Scientist: The target is a 2Fe-2S ferredoxin-type domain-containing protein from Pelagomonadales, with this sequence: MMMRLARLAPRWRAGRVARPWGAPFSSEAQTVSITFIDQEGKETVVPATVGKTVLSAALASDIDIEAACGGELACSTCHVVLEPENYEKLGEPEEEEMDMLDLAFGLTKTSRLCCQIKVTPDLEGTKYTLPEEPAF

The starting minibinder is: PLSNREIIEINVRTYLRFIRRLPSERQRRAALELVEEYVRLAENASREEAMRIHFEFVRRLKRIRQ

In silico complex, binder last:
Amino acid sequence: MMMRLARLAPRWRAGRVARPWGAPFSSEAQTVSITFIDQEGKETVVPATVGKTVLSAALASDIDIEAACGGELACSTCHVVLEPENYEKLGEPEEEEMDMLDLAFGLTKTSRLCCQIKVTPDLEGTKYTLPEEPAF
Amino acid sequence: PLSNREIIEINVRTYLRFIRRLPSERQRRAALELVEEYVRLAENASREEAMRIHFEFVRRLKRIRQ
């Protein structure tokens, strides 16, 4: 009597349980990836939650940014420099942000205070360069 | 949240960083007088009034550079 063991592999080898195509696209939990470039040129990619600020994303990921006033426009220590294309996506800074930027060291044409940048889906893949502050 | 005193200290530090970069001694002296006036006005102000004083003084500092 010929008994062929045509048993299929056990069901526990189903590698189909880790399927990412069901990942929800939800406006409530939407995040984008943004990049901080430090003074040495090291790039760090971090998640940023739509509706929060770029500063919030930096702090959540332990980016080495001073943020002395916590976004209250009492300082310019959250100063970041953007690529021109990305700068244009943000619209005009408010007058108070511009006033504080004018006091910043290393001001450029594409400088912003990242505590004033609200994260939107359009900011996916944007880069923020941390300027060098002089020692006292 | 930051106290009013802590905000004033941050503002003064911000002003001094800017003043150090002013090109002439005359401008730096004029700007330091503004810092002293800022502190006197802000230390007795409410948080909201202190912020209005802060931005007025930022604009005055910018005019000294010009």
């Amino acid at each position: 009597m010929m008994m062929r063991l045509a048993r299929l592999a056990p069901r526990w080898r189903a590698g189909r349980v880790a399927r990412p195509w069901g990942a929800p696209f939800s406006s409530e939990a939407q995040t984008v990836s943004i990049t901080f470039i430090d003074q040495e040129g090291k790039e760090t990619v971090v998640p940023a939650t739509v509706g929060k600020t770029v500063l919030s994303a930096a702090l959540a990921s332990d980016i080495d940014i001073e943020a002395a006033c916590g976004g209250e426009l009492a300082c310019s220590t959250c100063h970041v420099v953007l690529e021109p294309e990305n700068y244009e996506k943000l619209g005009e800074p408010e007058e108070e942000e511009m006033d504080m930027l004018d006091l910043a060291f290393g001001l450029t044409k594409t400088s912003r205070l990242c505590c004033q940048i609200k994260v939107t889906p359009d900011l996916e893949g944007t880069k923020y360069t941390l300027p060098e502050e002089p020692a006292f | 949240p930051l106290s009013n005193r802590e905000i004033i200290e941050i503002n003064v530090r911000t002003y001094l960083r800017f003043i150090r970069r002013l090109p002439s001694e005359r401008q730096r002296r004029a700007a330091l007088e503004l810092v002293e006036e800022y502190v006197r006005l802000a230390e007795n102000a409410s948080r909201e009034e202190a912020m209005r004083i802060h931005f007025e003084f930022v604009r005055r500092l910018k005019r000294i550079r010009q």

Colleague: All structures and binding changes here are computed predictions, with no measurement to confirm them.

Scientist: Does R13P+R47P+H54N weaken binding?

Colleague: Yes, it is predicted to, so the starting design remains the current lead. The binder's R47 loses its salt bridge to target E72, and N54 lacks the hydrogen bond H54 makes to the target's L73 backbone. Other contacts shift, including loss of the bond from binder T14 to target A74. Both prolines fall in helices and may distort them, but no single swap can be blamed.

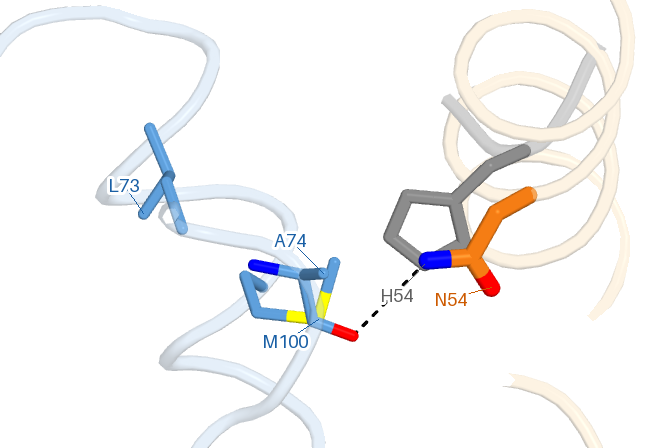
H54N, with the old side chain in gray, the new one in orange, and target L73, A74 and M100 in blue. Each close-up shows one of several predicted models, with close polar atoms joined by dashes; only those that persist from model to model count as bonds in the text.

Scientist: Does the T14N variant bind the target less well than the current lead?

Colleague: Yes, far less well in the prediction. T14, in the binder's first helix, hydrogen-bonds to the target's A74 backbone and rests against C75. With asparagine, no reliable binding arrangement emerges, suggesting that this spot needs threonine's compact shape.

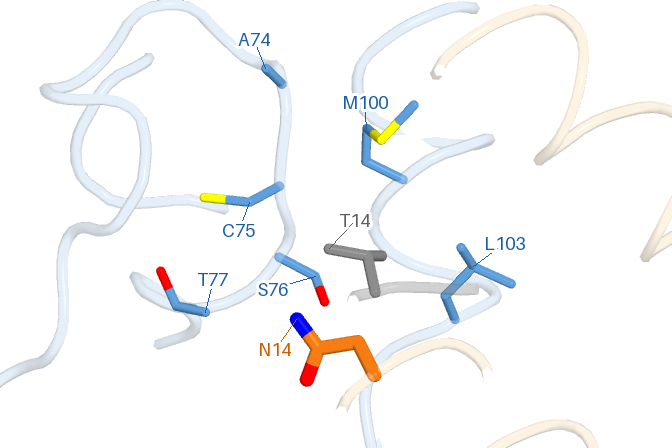
T14N beside target A74, C75, S76 and T77.

Scientist: How would you describe the impact of R17K+R47I+F55L on binding?

Colleague: Strongly negative, by the prediction. In the current lead, R17 and R47 form salt bridges with target E66 and E72, while F55 lies against target L73, E96 and M100. The variant cannot be placed on the target with confidence, so the separate effects are unknown.

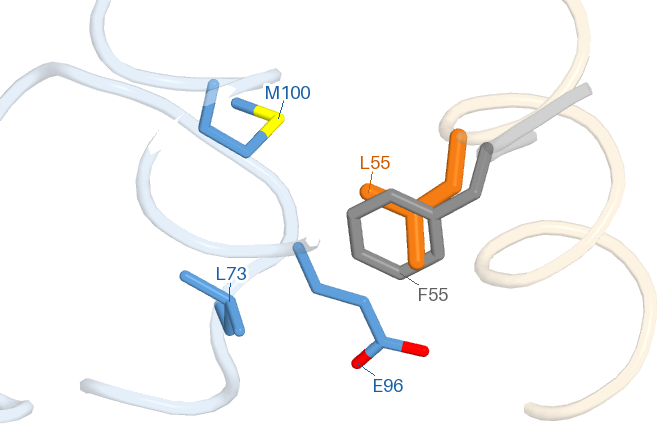
F55L with target L73, E96 and M100.

Scientist: With F18I, is binding tightened or loosened?

Colleague: Greatly loosened, as modelled. F18, in the first helix, makes a hydrophobic contact with target L103. Isoleucine is also hydrophobic, but smaller and branched near the backbone, and it yields no dependable model of the complex.

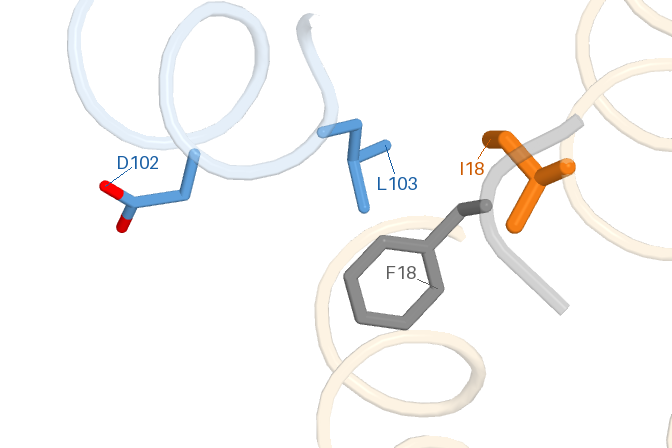
F18I near target D102 and L103.

Scientist: Does F18M weaken the interaction between binder and target?

Colleague: Yes, it is predicted to weaken it greatly, and again the binder's placement is uncertain. Methionine is flexible and unbranched, so branching alone cannot explain the trouble. The broad aromatic ring may be what fits beside target L103.

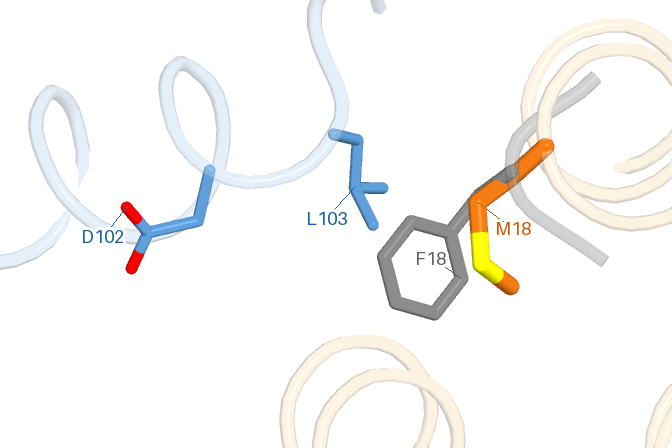
F18M near target D102 and L103.

Scientist: Compare the N11M variant with the current lead: which binds more tightly?

Colleague: The N11M variant, by a large predicted margin, and it becomes the current lead. N11, in the first helix, only grazes target A74, whereas methionine settles against it. A nonpolar side chain probably covers that alanine better than an amide, which is costly to remove from water.

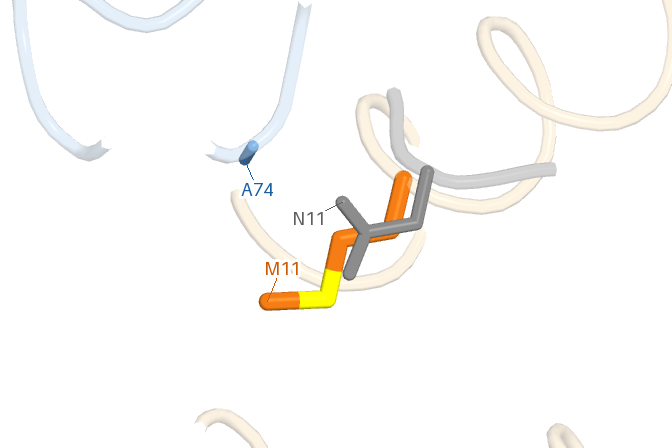
N11M next to target A74.

Scientist: Does I10V weaken binding?

Colleague: No, it is predicted to strengthen it, so V10 joins M11 in the current lead. Both isoleucine and valine touch target A68, C69 and A74. The smaller residue may fit this loop more comfortably, though the unchanged contacts don't explain the gain.

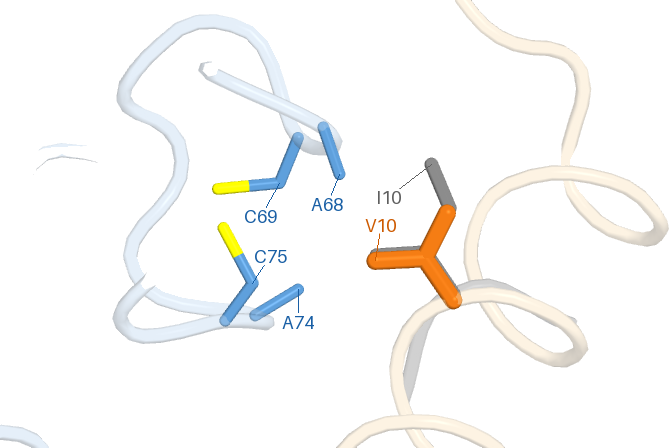
I10V among target A68, C69, A74 and C75.

Scientist: With those swaps in place, does the T14N variant bind less well than the current lead?

Colleague: Yes, far less well, the prediction says. N14 still touches target C75, but trades threonine's hydrogen bond to the A74 backbone for bonds to target S76. Binder V10 also loses contact with A74. The new bonds apparently cannot replace the original fit.

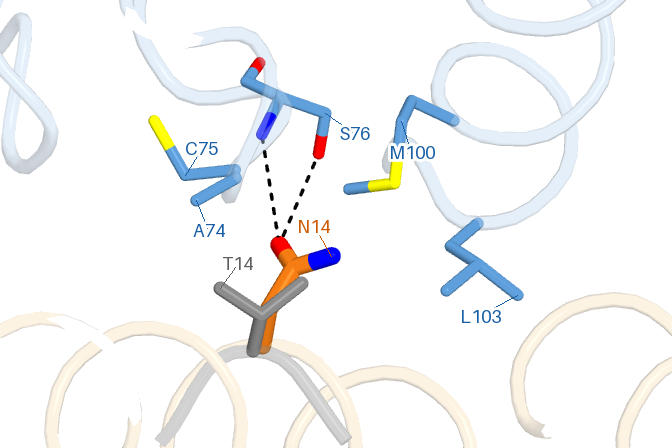
T14N with target A74, C75 and S76.

Scientist: How would you describe the impact of R20A?

Colleague: Negative, by the prediction. R20, in the first helix, lies against F136, the target's last residue, and alanine makes no lasting target contact. Arginine's long side chain pairs well with aromatic rings, so losing that contact plausibly costs something.

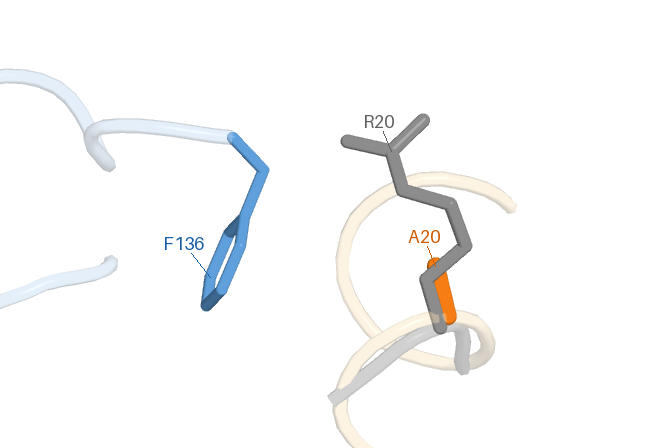
R20A near target F136.

Scientist: With T14N+R20A+A50S, is binding tightened or loosened?

Colleague: Much loosened, as modelled. N14 again bonds to target S76 instead of A74, and A20 gives up target F136. Binder position 50 has no steady contact with the target either way. The first two swaps are each unfavorable alone, so this says little about A50S.

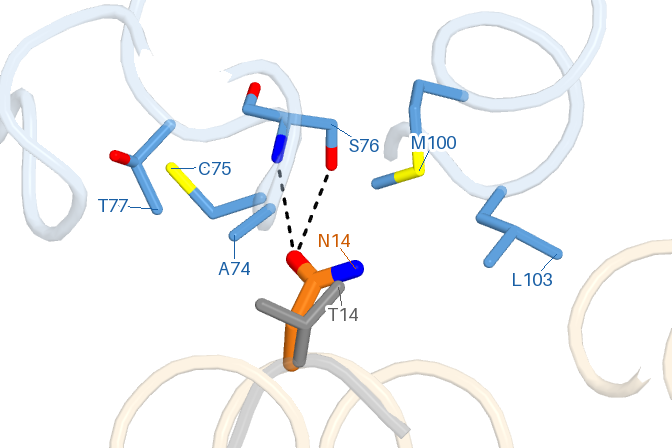
T14N, with the old binder laid onto the new pose, near target A74, C75, S76 and T77.

Scientist: Does R13V+R20G+A31G weaken the interaction?

Colleague: No, the predicted interaction tightens, and all three swaps enter the current lead. In the first helix, R13 only brushes target A68, while V13 rests against target M1. G20 loses target F136, and position 31, in the second helix, has no steady target contact before or after. The new hydrophobic contact may help, but no swap can be credited separately. Whatever losing F136 costs, it can evidently be offset.

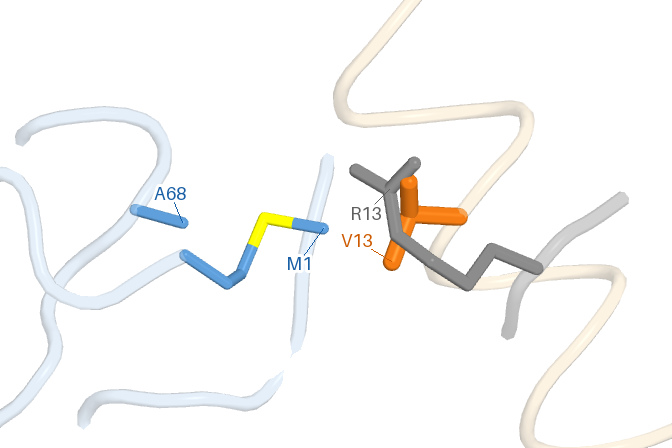
R13V with target M1 and A68.

Scientist: Compare the H54F variant with the current lead: which binds more tightly?

Colleague: The current lead, by a wide computed margin. Phenylalanine keeps histidine's contacts with target A74 and M100 but cannot hydrogen-bond to the L73 backbone. Nearby in the third helix, binder V58 also loses target M100. The earlier N54 lacks that bond too, so a well-placed polar ring seems important.

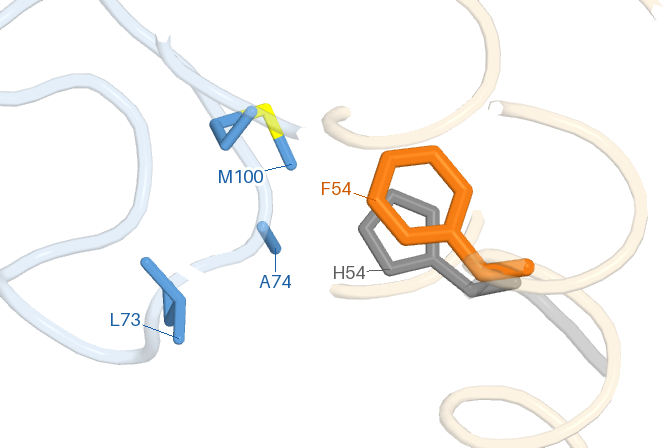
H54F beside target L73, A74 and M100.

Scientist: Does L2M weaken binding?

Colleague: No, predicted binding looks unaffected, and the current lead keeps L2. Either side chain reaches from the binder's opening loop to target C69, so this position seems to tolerate similar nonpolar residues.

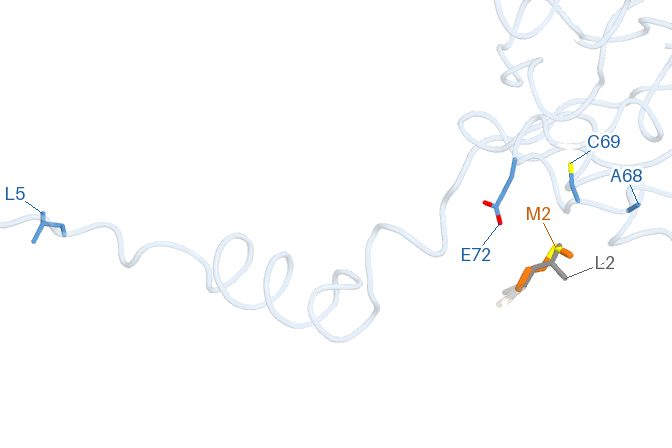
L2M near target A68, C69 and E72.

Scientist: Does the I7F variant bind less well than the current lead?

Colleague: Yes, it is expected to bind far less well. Both residues touch target E72 and A74 from the first helix, so the contacts don't account for the drop. The ring may simply be too bulky here.

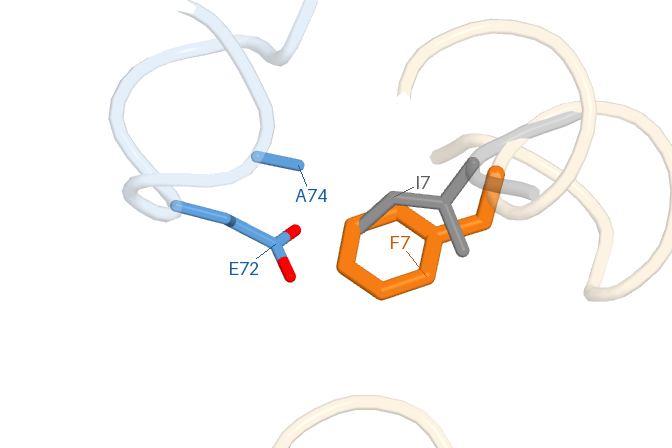
I7F against target E72 and A74.

Scientist: How would you describe the impact of R59K?

Colleague: Negligible, by the prediction, so R59 stays. From the third helix, lysine preserves the salt bridge to target D99 and adds one to E95, while binder V10 loses target A74. Either positive residue seems to suit this acidic patch.

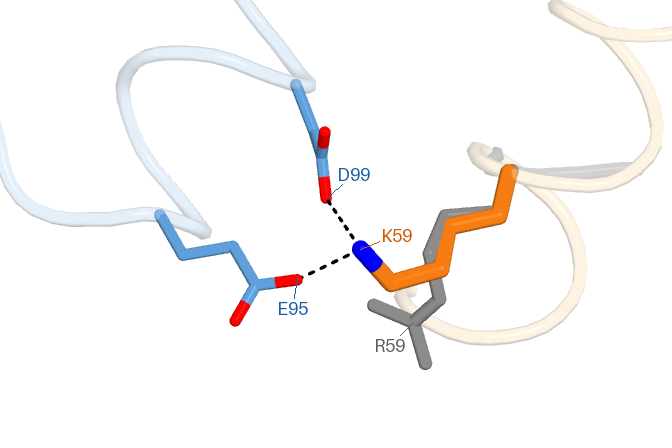
R59K with target E95 and D99.

Scientist: With F18V, is binding tightened or loosened?

Colleague: Greatly loosened, in the model. Valine still touches target L103, but offers much less surface than phenylalanine. Together with the isoleucine and methionine designs, this suggests that hydrophobicity without the ring's size and shape is insufficient.

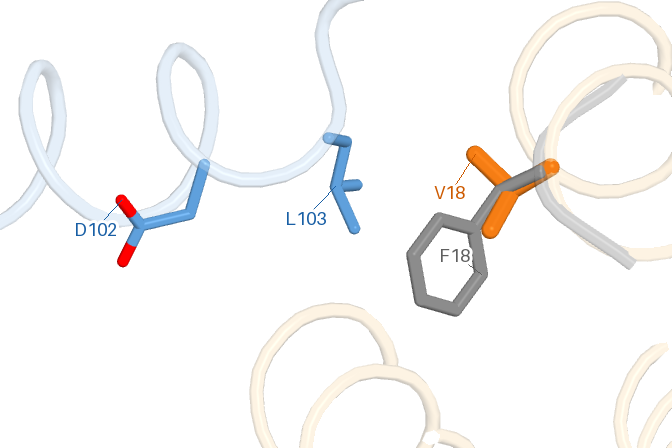
F18V near target D102 and L103.

Scientist: Does R21E weaken the interaction?

Colleague: Yes, it weakens the predicted interaction. R21, in the first helix, hydrogen-bonds to the target's L103 backbone and leans on F105. Glutamate loses that bond and only skims target F105 and P134. It cannot donate to a backbone carbonyl, and its charge probably suits this acidic target poorly.

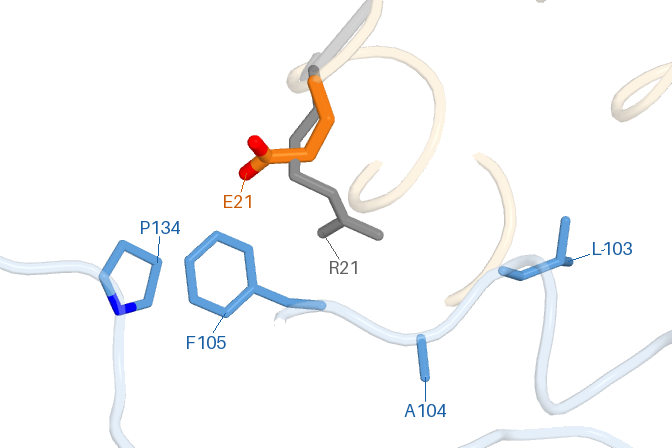
R21E near target L103, A104, F105 and P134.

Scientist: Compare the K62N variant with the current lead: which binds more tightly?

Colleague: The current lead is predicted to. K62, in the third helix, forms salt bridges with target D99 and D102. The shorter, neutral asparagine still touches D102 but loses the charge pairing, which likely explains the decline.

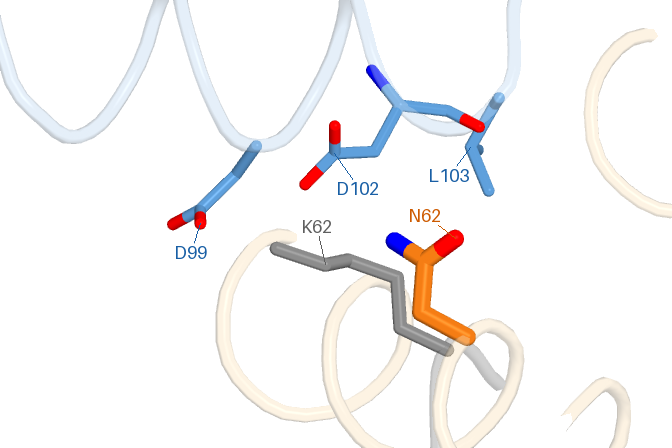
K62N with target D99, D102 and L103.

Scientist: Which design comes out best overall?

Colleague: The one carrying I10V+N11M+R13V+R20G+A31G. It is predicted to bind far better than the start, with a confidently modelled interface. Its sequence is: PLSNREIIEVMVVTYLRFIGRLPSERQRRAGLELVEEYVRLAENASREEAMRIHFEFVRRLKRIRQ

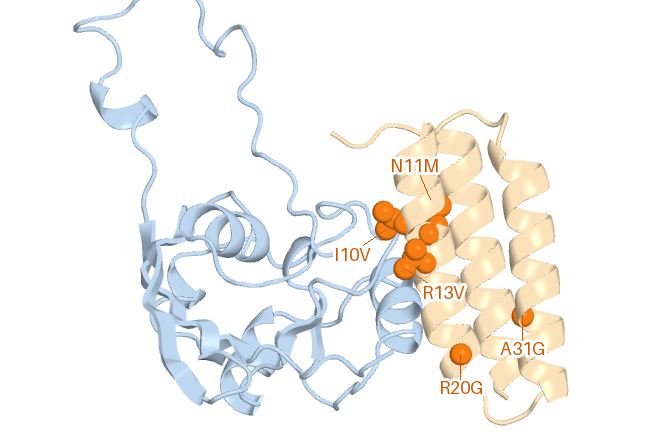
The final complex, with the target in pale blue, the binder in pale orange, and side chains that differ from the start as orange spheres.

Scientist: What does this target want from a binder?

Colleague: The predictions favor closely fitted nonpolar side chains against the target loop from A68 to C75: isoleucine at binder position 7, valine at 10 and methionine at 11. They favor T14 and H54 for hydrogen bonds to that loop's backbone, F18 against target L103, and R21 for the L103 backbone. Positive residues at 59 and 62 suit the target's acidic helix around D99 and D102, with arginine or lysine serving at 59.

The binder's R17 and R47 salt bridges, and its F55 and V58 contacts around target M100, also carry the modelled interface, though none is tested alone. The swaps to avoid are phenylalanine at 7 or 54, asparagine at 14 or 62, nonaromatic replacements at 18, a negative charge at 21, R20A on its own, and probably prolines within the helices.